# Changing an antibody Fv against the Orc1 BAH domain

The target is the BAH domain of origin recognition complex subunit 1 from Candida albicans.

Target sequence: EEFKVGDTIEITQGKGPEDPTTEYGLITEIKFGNSEFIEVIVDWFIRSSEIVGMPNDFFADNELLLTPFRSEVKFIDFIRPINVLSESQFADVVIDESNSHSTFLVKRATDNEGNFSDIFD

Starting Fv, with VH and VL each numbered sequentially: VH: QVQLVQSGAEVKKPGASVKVSCKASGYSYKRYLIHWVRQAPGQGLEWMGYIEFQSGDTKYNEKFKGKATMTSDTSASTAYMELSSLRSDDTAVYYCARSLPSPPRGMDYWGQGTTVTVSS VL: DIVMTQSPSTLSASVGDRVTITCKASQSVYSKLAWYQQKPGKAPKLLISDAKFLESGVPSRFSGSGSGTEFTLTISSLQPDDFATYFCQQFYDYPQTFGQGTKLEIK

Co-folded model of the target and the binder:
Amino acid sequence: EEFKVGDTIEITQGKGPEDPTTEYGLITEIKFGNSEFIEVIVDWFIRSSEIVGMPNDFFADNELLLTPFRSEVKFIDFIRPINVLSESQFADVVIDESNSHSTFLVKRATDNEGNFSDIFD
Amino acid sequence: QVQLVQSGAEVKKPGASVKVSCKASGYSYKRYLIHWVRQAPGQGLEWMGYIEFQSGDTKYNEKFKGKATMTSDTSASTAYMELSSLRSDDTAVYYCARSLPSPPRGMDYWGQGTTVTVSS
Amino acid sequence: DIVMTQSPSTLSASVGDRVTITCKASQSVYSKLAWYQQKPGKAPKLLISDAKFLESGVPSRFSGSGSGTEFTLTISSLQPDDFATYFCQQFYDYPQTFGQGTKLEIK
Repeated sequence: EEFKVGDTIEITQGKGPEDPTTEYGLITEIKFGNSEFIEVIVDWFIRSSEIVGMPNDFFADNELLLTPFRSEVKFIDFIRPINVLSESQFADVVIDESNSHSTFLVKRATDNEGNFSDIFD
Repeated sequence: QVQLVQSGAEVKKPGASVKVSCKASGYSYKRYLIHWVRQAPGQGLEWMGYIEFQSGDTKYNEKFKGKATMTSDTSASTAYMELSSLRSDDTAVYYCARSLPSPPRGMDYWGQGTTVTVSS
Repeated sequence: DIVMTQSPSTLSASVGDRVTITCKASQSVYSKLAWYQQKPGKAPKLLISDAKFLESGVPSRFSGSGSGTEFTLTISSLQPDDFATYFCQQFYDYPQTFGQGTKLEIK
């Protein structure tokens, strides 16, 4: 389906079929113009599993953090929308095999130095 | 604050080897790349390769295969680069620098550099 | 290897001037380009990543533009602290490569 500003999406970042790398992004701007491809500005998330130095259980299962990193990406690289939930929404969700690839909690942002800040509804 | 602190200057004779260290602190990220970049006197910057710190996976510029060996010691938070069979044209400042691997981006933190001088 | 060519090699300018430095890639690097500032005896400092996105703490007088094969770094009102050598760098393909540098000197 169509994408809009505010949507959260999984985007391929790999360099071919042997590189399955994907990342998650928040659409903040969509460029409509005479470009050969529709181009989109995203703010990147990072998986909590990529952060070290925190106590065990500091992060919830399926938690992402919003980063200050931004990129211009092409619509052709979009894989699928994801479901990003606030802390209150996530509290009643059971993560299982049917939704673990597409349902995530975001309650914090991080910066280049690993500092955290809360994201409130 | 993220810091990369490198070992001190080295003076070597041709044929010797040198091992430069790069100690990282202030990181909270698990996956990051440590790049090695050289700058010969009065010259520009030349990418030598990287090591993915936690896994030890490496990528070398073909020009430096056999010359440089990159390793990491996760318990010491330190990356190393060893240069073998030194020649006078290996004289340069060697930098370590960090990038996050995904999504790819520029090198946001740099060590202070280690001067290696090779002279007979 | 992707060759990055900067122009000019040396640029003389006065405080308050608007300056532009150009970087040209031998093939498309899309938006995978960074700009660095280097002062004598110091490590490079990342100014801009992904062609146009300023790093935290970089003054807003710096801006980047371009995609594909041609990129520019602009300083809108030159300050004394900006006299340095500037490098572009592609991180699209390996080996990663830098431009030869542009030395920005006081006139």

All structures and binding effects here are computed, and only experiments could confirm them.

## Step 1: VH R31H

Q: What happens when histidine replaces VH Arg31 in the CDR-H1 loop?

A: The predicted effect is neutral, so the starting design remains the parent sequence. Histidine gives up arginine's salt bridge to target Glu50 and rests against target Val52. VH Lys30 pairs with that glutamate instead, which may offset the loss.

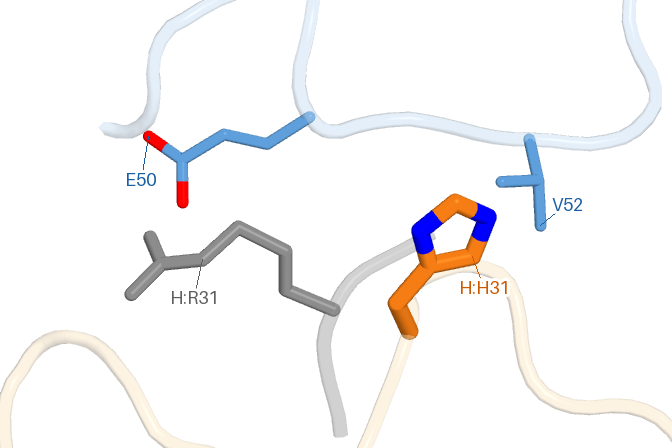
VH R31H near target Glu50 and Val52, with the old side chain gray, the new one orange and target residues blue. These views use one predicted model apiece and draw its polar contacts as dashes; the text counts only contacts that most of the models share.

## Step 2: VH Y29F / VL F91Y

Q: What comes of removing a hydroxyl in CDR-H1 and adding one in CDR-L3?

A: The pair has a negative predicted effect and is dropped. In the parent, VH Tyr29 contacts target Ile51 and hydrogen-bonds to the backbone of target Asp111, while VL Phe91 has no consistent partner. The variant cannot be placed reliably, and neither change can be blamed alone.

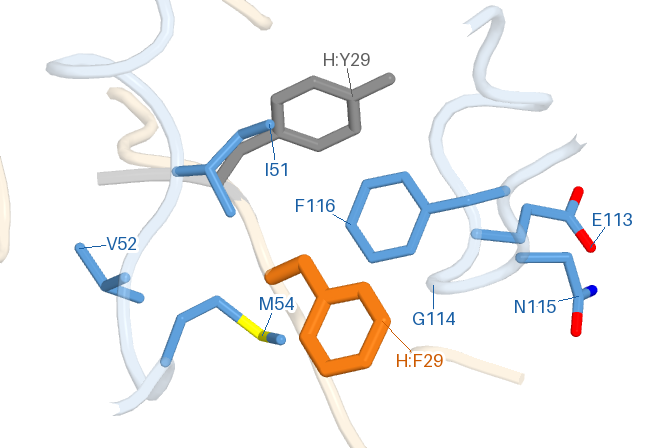
VH Y29F with target residues including Ile51, Val52 and Glu113.

## Step 3: VH Y109Q

Q: How does glutamine fare in place of VH Tyr109 in CDR-H3?

A: The predicted effect is negative, and tyrosine stays. It only grazes target Asn112 and Glu113, and the variant's binding geometry is uncertain, so the contacts leave this result unexplained.

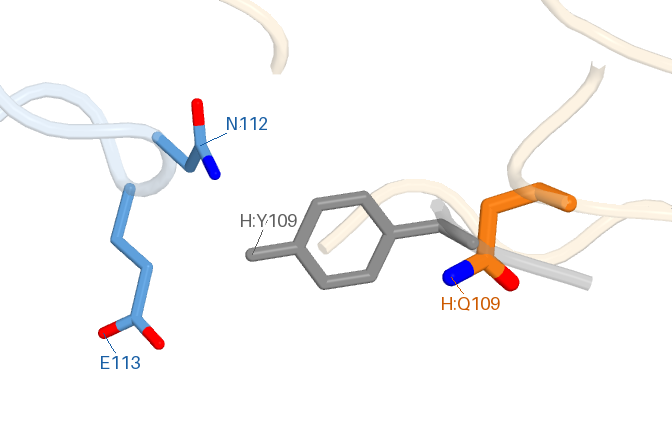
VH Y109Q beside target Asn112 and Glu113.

## Step 4: VL F53H

Q: What if VL Phe53 in CDR-L2 becomes histidine?

A: The predicted effect is strongly negative, so the parent sequence stands. Phenylalanine lies against target Ile41, Arg70 and Ser71, all in strands. A smaller, more polar ring probably covers this surface less well, though the variant yields no dependable complex to inspect.

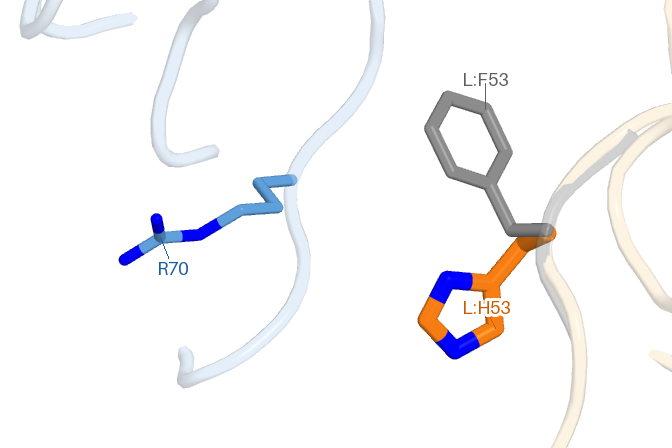
VL F53H near target Arg70, with the old binder overlaid on the new pose.

## Step 5: VH K30I

Q: What follows from exchanging the charged VH Lys30 in CDR-H1 for isoleucine?

A: A large positive effect is predicted, and this becomes the parent sequence. Lysine only brushes target Glu50, Ile51 and Val52, whereas isoleucine packs against target Glu50 and Glu113. The latter also gains a backbone hydrogen bond with VH Tyr29 and a salt bridge with VH Arg98. VH Leu100 reaches target Asn112, although VH Tyr29 leaves target Ile51.

Even glutamates offer carbon atoms for packing, and a compact hydrophobic side chain may seat the loop against them better than flexible lysine does.

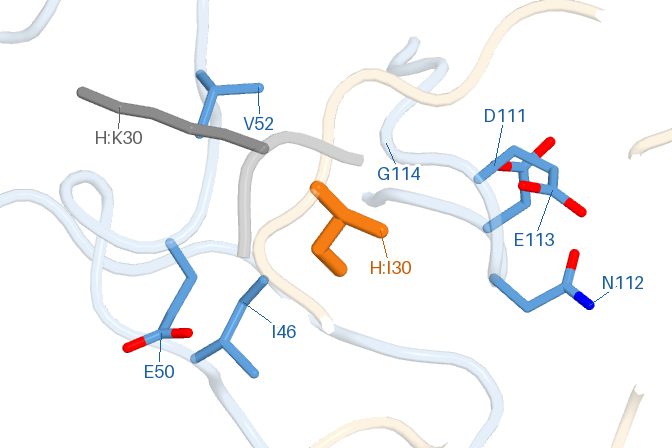
VH K30I near target Glu50, Val52 and Glu113, with the old binder overlaid on the new pose.

## Step 6: VL Y30S

Q: How does the design respond when VL Tyr30 in CDR-L1 shrinks to serine?

A: The predicted effect is slightly positive, and serine is carried forward. Tyrosine skims target Asp77, while serine makes no lasting contact. Elsewhere, VH Asp108 gains a hydrogen bond to target Asn112, and VL Tyr92 loses its packing against target Lys15. These shifts do not clearly explain the small gain.

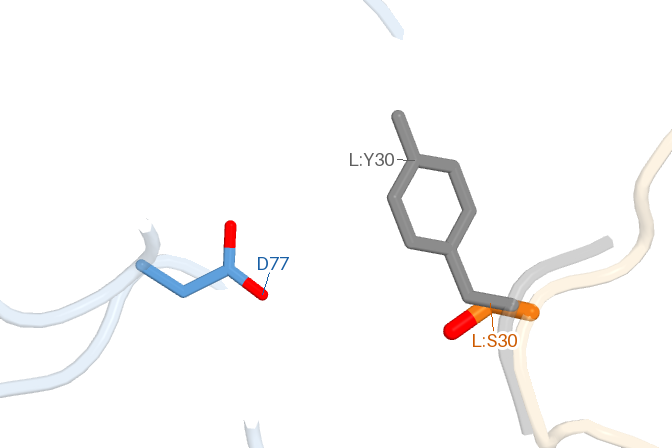
VL Y30S beside target Asp77.

## Step 7: VH S28Y

Q: What does tyrosine do in place of VH Ser28 in CDR-H1?

A: Its predicted effect is negative, so serine remains. Serine's hydrogen bond to target Glu113 gives way to a glancing contact. Neighbors find new packing, but VH Tyr29 loses its backbone bond to target Glu113 and VH Ile30 leaves target Ile51. The bulky ring may displace the loop.

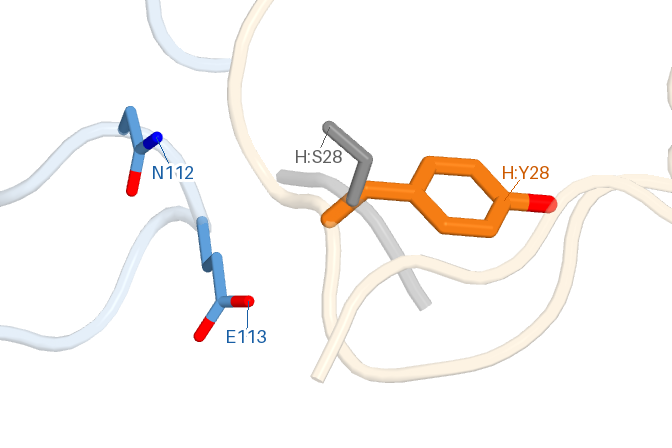
VH S28Y with target Asn112 and Glu113.

## Step 8: VH P103I / VL K32Q

Q: What results from putting isoleucine at VH Pro103 in CDR-H3 and glutamine at VL Lys32 in CDR-L1?

A: Together they have a strongly negative predicted effect, and neither is kept. Isoleucine retains proline's contact with target Trp44 and adds target Ile46 and Phe69. Glutamine keeps lysine's hydrogen bond to target Gln13 and adds one to its backbone.

However, VH Val2 and Tyr29 lose interactions with target Glu113, and VH Ile30 loses target Ile51. The local gains may come at the expense of fit elsewhere, though the two changes cannot be separated.

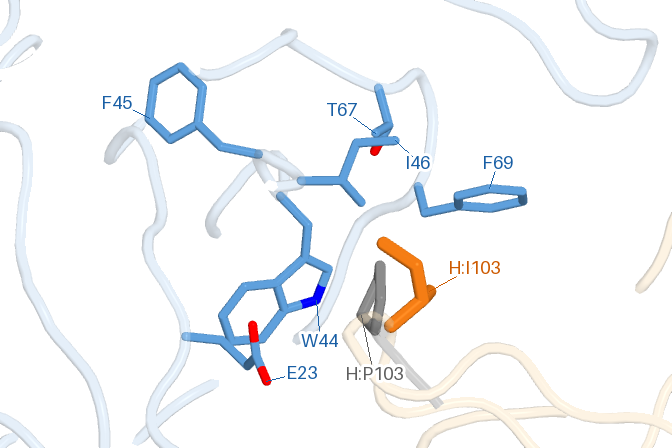
VH P103I with target residues including Trp44, Ile46 and Phe69.

## Step 9: VH Y29N/D108A

Q: What if VH Tyr29 in CDR-H1 becomes asparagine while VH Asp108 in CDR-H3 becomes alanine?

A: The predicted effect is positive, and both join the parent sequence. Asparagine keeps the backbone bond with target Val52 but loses the one with target Glu113, along with packing against target Met54 and Gly114. Alanine gives up aspartate's hydrogen bond to target Asn112.

New packing appears between VH Arg31 and target Val52, VH Tyr109 and target Asn112, and VL Tyr92 and target Lys15. Smaller side chains may let the interface settle, but neither change earns the credit alone.

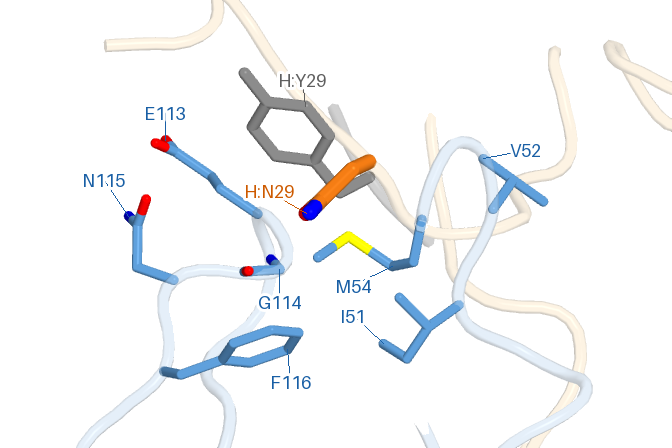
VH Y29N near target Val52, Met54, Glu113 and Gly114.

## Step 10: VL K52S

Q: How does serine compare with VL Lys52 in CDR-L2?

A: The predicted effect is negative, leaving the parent unchanged. Lysine forms salt bridges with target Glu39 and Glu72. Serine, short and uncharged, holds neither, which probably accounts for the cost.

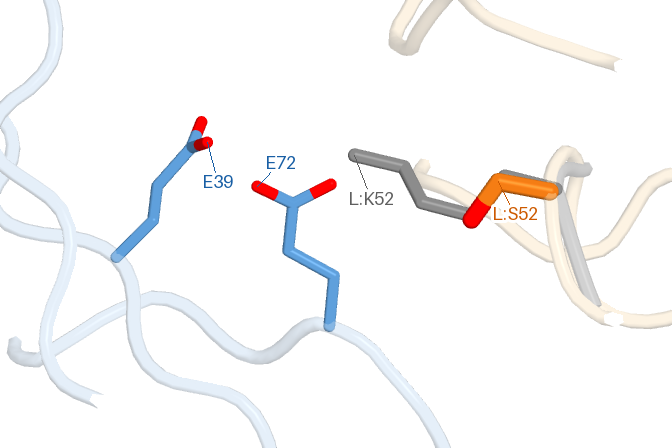
VL K52S beside target Glu39 and Glu72.

## Step 11: VL K52N

Q: And what about asparagine at the same position?

A: This too is predicted to have a negative effect, so lysine stays. Both salt bridges disappear, and new VH contacts do not make up for them. Two neutral replacements now suggest that this acidic pair favors positive charge with a long reach.

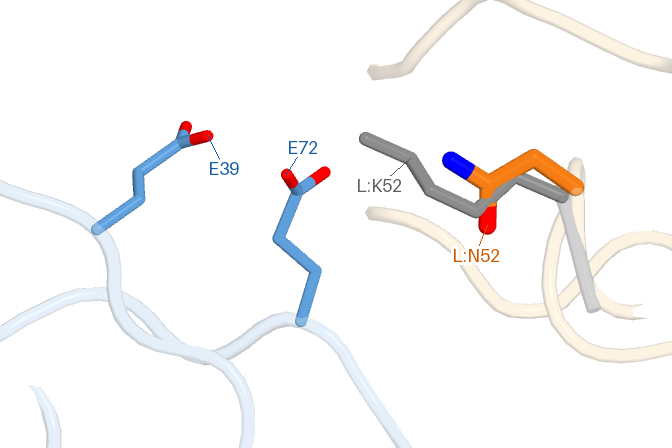
VL K52N beside target Glu39 and Glu72.

## Step 12: VH A108N

Q: What happens when VH Ala108 in CDR-H3 grows into asparagine?

A: A negative effect is predicted, and alanine is retained. Either residue only brushes target Asn112, so the amide adds no direct bond. Contacts with target Glu113 are reshuffled, while the VH Arg31 and Tyr109 packing gained in step 9 disappears. Alanine may simply leave its neighbors more room.

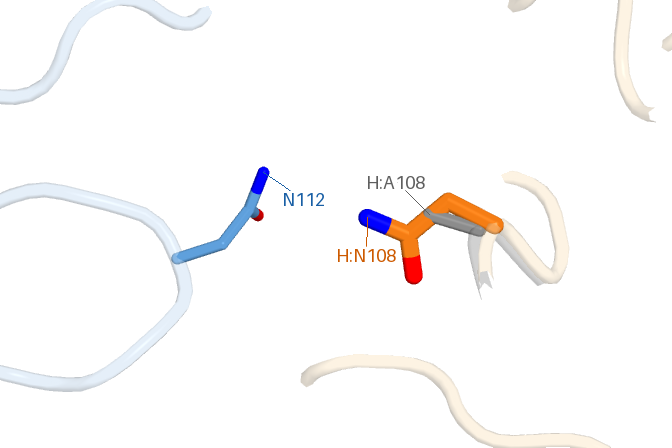
VH A108N next to target Asn112.

## Step 13: VH I30Y

Q: How does tyrosine fare at VH Ile30 in CDR-H1?

A: The predicted effect is negative, so isoleucine stays. Tyrosine keeps the packing against target Ile51, Glu113 and Gly114 and extends to target Ile46 and Phe69. It also hydrogen-bonds to target Thr110 and the backbone of target Asp111.

Meanwhile, VH Val2 loses target Glu113, and VH Arg98 loses its bond to the backbone of target Asn112. Accommodating the ring may disturb these surrounding contacts.

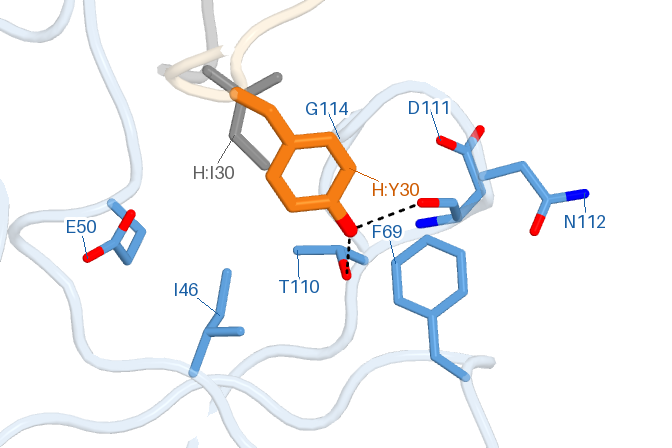
VH I30Y among target residues including Ile46, Phe69, Thr110 and Asp111.

## Step 14: VH R31Q

Q: What does glutamine do in place of VH Arg31 in CDR-H1?

A: It has a strongly negative predicted effect and is set aside. The backbone bond with target Glu50 survives, but packing against target Glu50 and Val52 goes. VH Val2, Ser28 and Ile30 also lose interactions with target Glu113. Histidine, tolerated in an earlier parent, did contact target Val52, so packing may matter more here than charge.

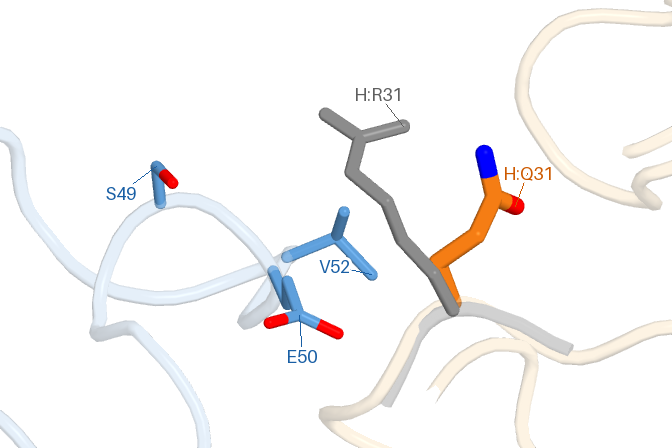
VH R31Q with target Ser49, Glu50 and Val52.

## The resulting design

The best design carries VH Y29N/K30I/D108A and VL Y30S, with a strongly positive predicted effect relative to the start.

Final sequence: VH: QVQLVQSGAEVKKPGASVKVSCKASGYSNIRYLIHWVRQAPGQGLEWMGYIEFQSGDTKYNEKFKGKATMTSDTSASTAYMELSSLRSDDTAVYYCARSLPSPPRGMAYWGQGTTVTVSS VL: DIVMTQSPSTLSASVGDRVTITCKASQSVSSKLAWYQQKPGKAPKLLISDAKFLESGVPSRFSGSGSGTEFTLTISSLQPDDFATYFCQQFYDYPQTFGQGTKLEIK

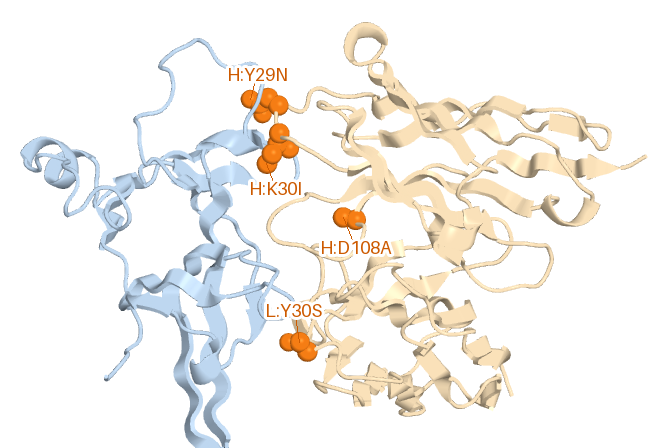
The final complex, with the target pale blue, the binder pale orange and side chains that differ from the start as orange spheres.

## What this target wants from a binder

In CDR-H1, the predictions favor a medium-sized hydrophobic residue, VH Ile30, against target Ile51, Glu113 and Gly114. Around it they favor small, hydrogen-bonding VH Ser28 and long VH Arg31, which lies across target Glu50 and Val52. VH Asn29 and Ala108 are favored as a pair, and aromatic VH Tyr109 is preferred over glutamine.

In CDR-L2, they favor positive VL Lys52 facing target Glu39 and Glu72, and nonpolar VL Phe53 on the neighboring strands. CDR-H3 covers target Trp44 and Phe69 through VH Leu100, Pro103 and Arg105, though none of these is tested alone.

The predictions argue against neutralizing VL Lys52, making VL Phe53 polar, replacing VH Arg31 with glutamine, or placing tyrosine at VH position 28 or 30. Extra contacts at one residue need weighing against what the rest of the interface gives up.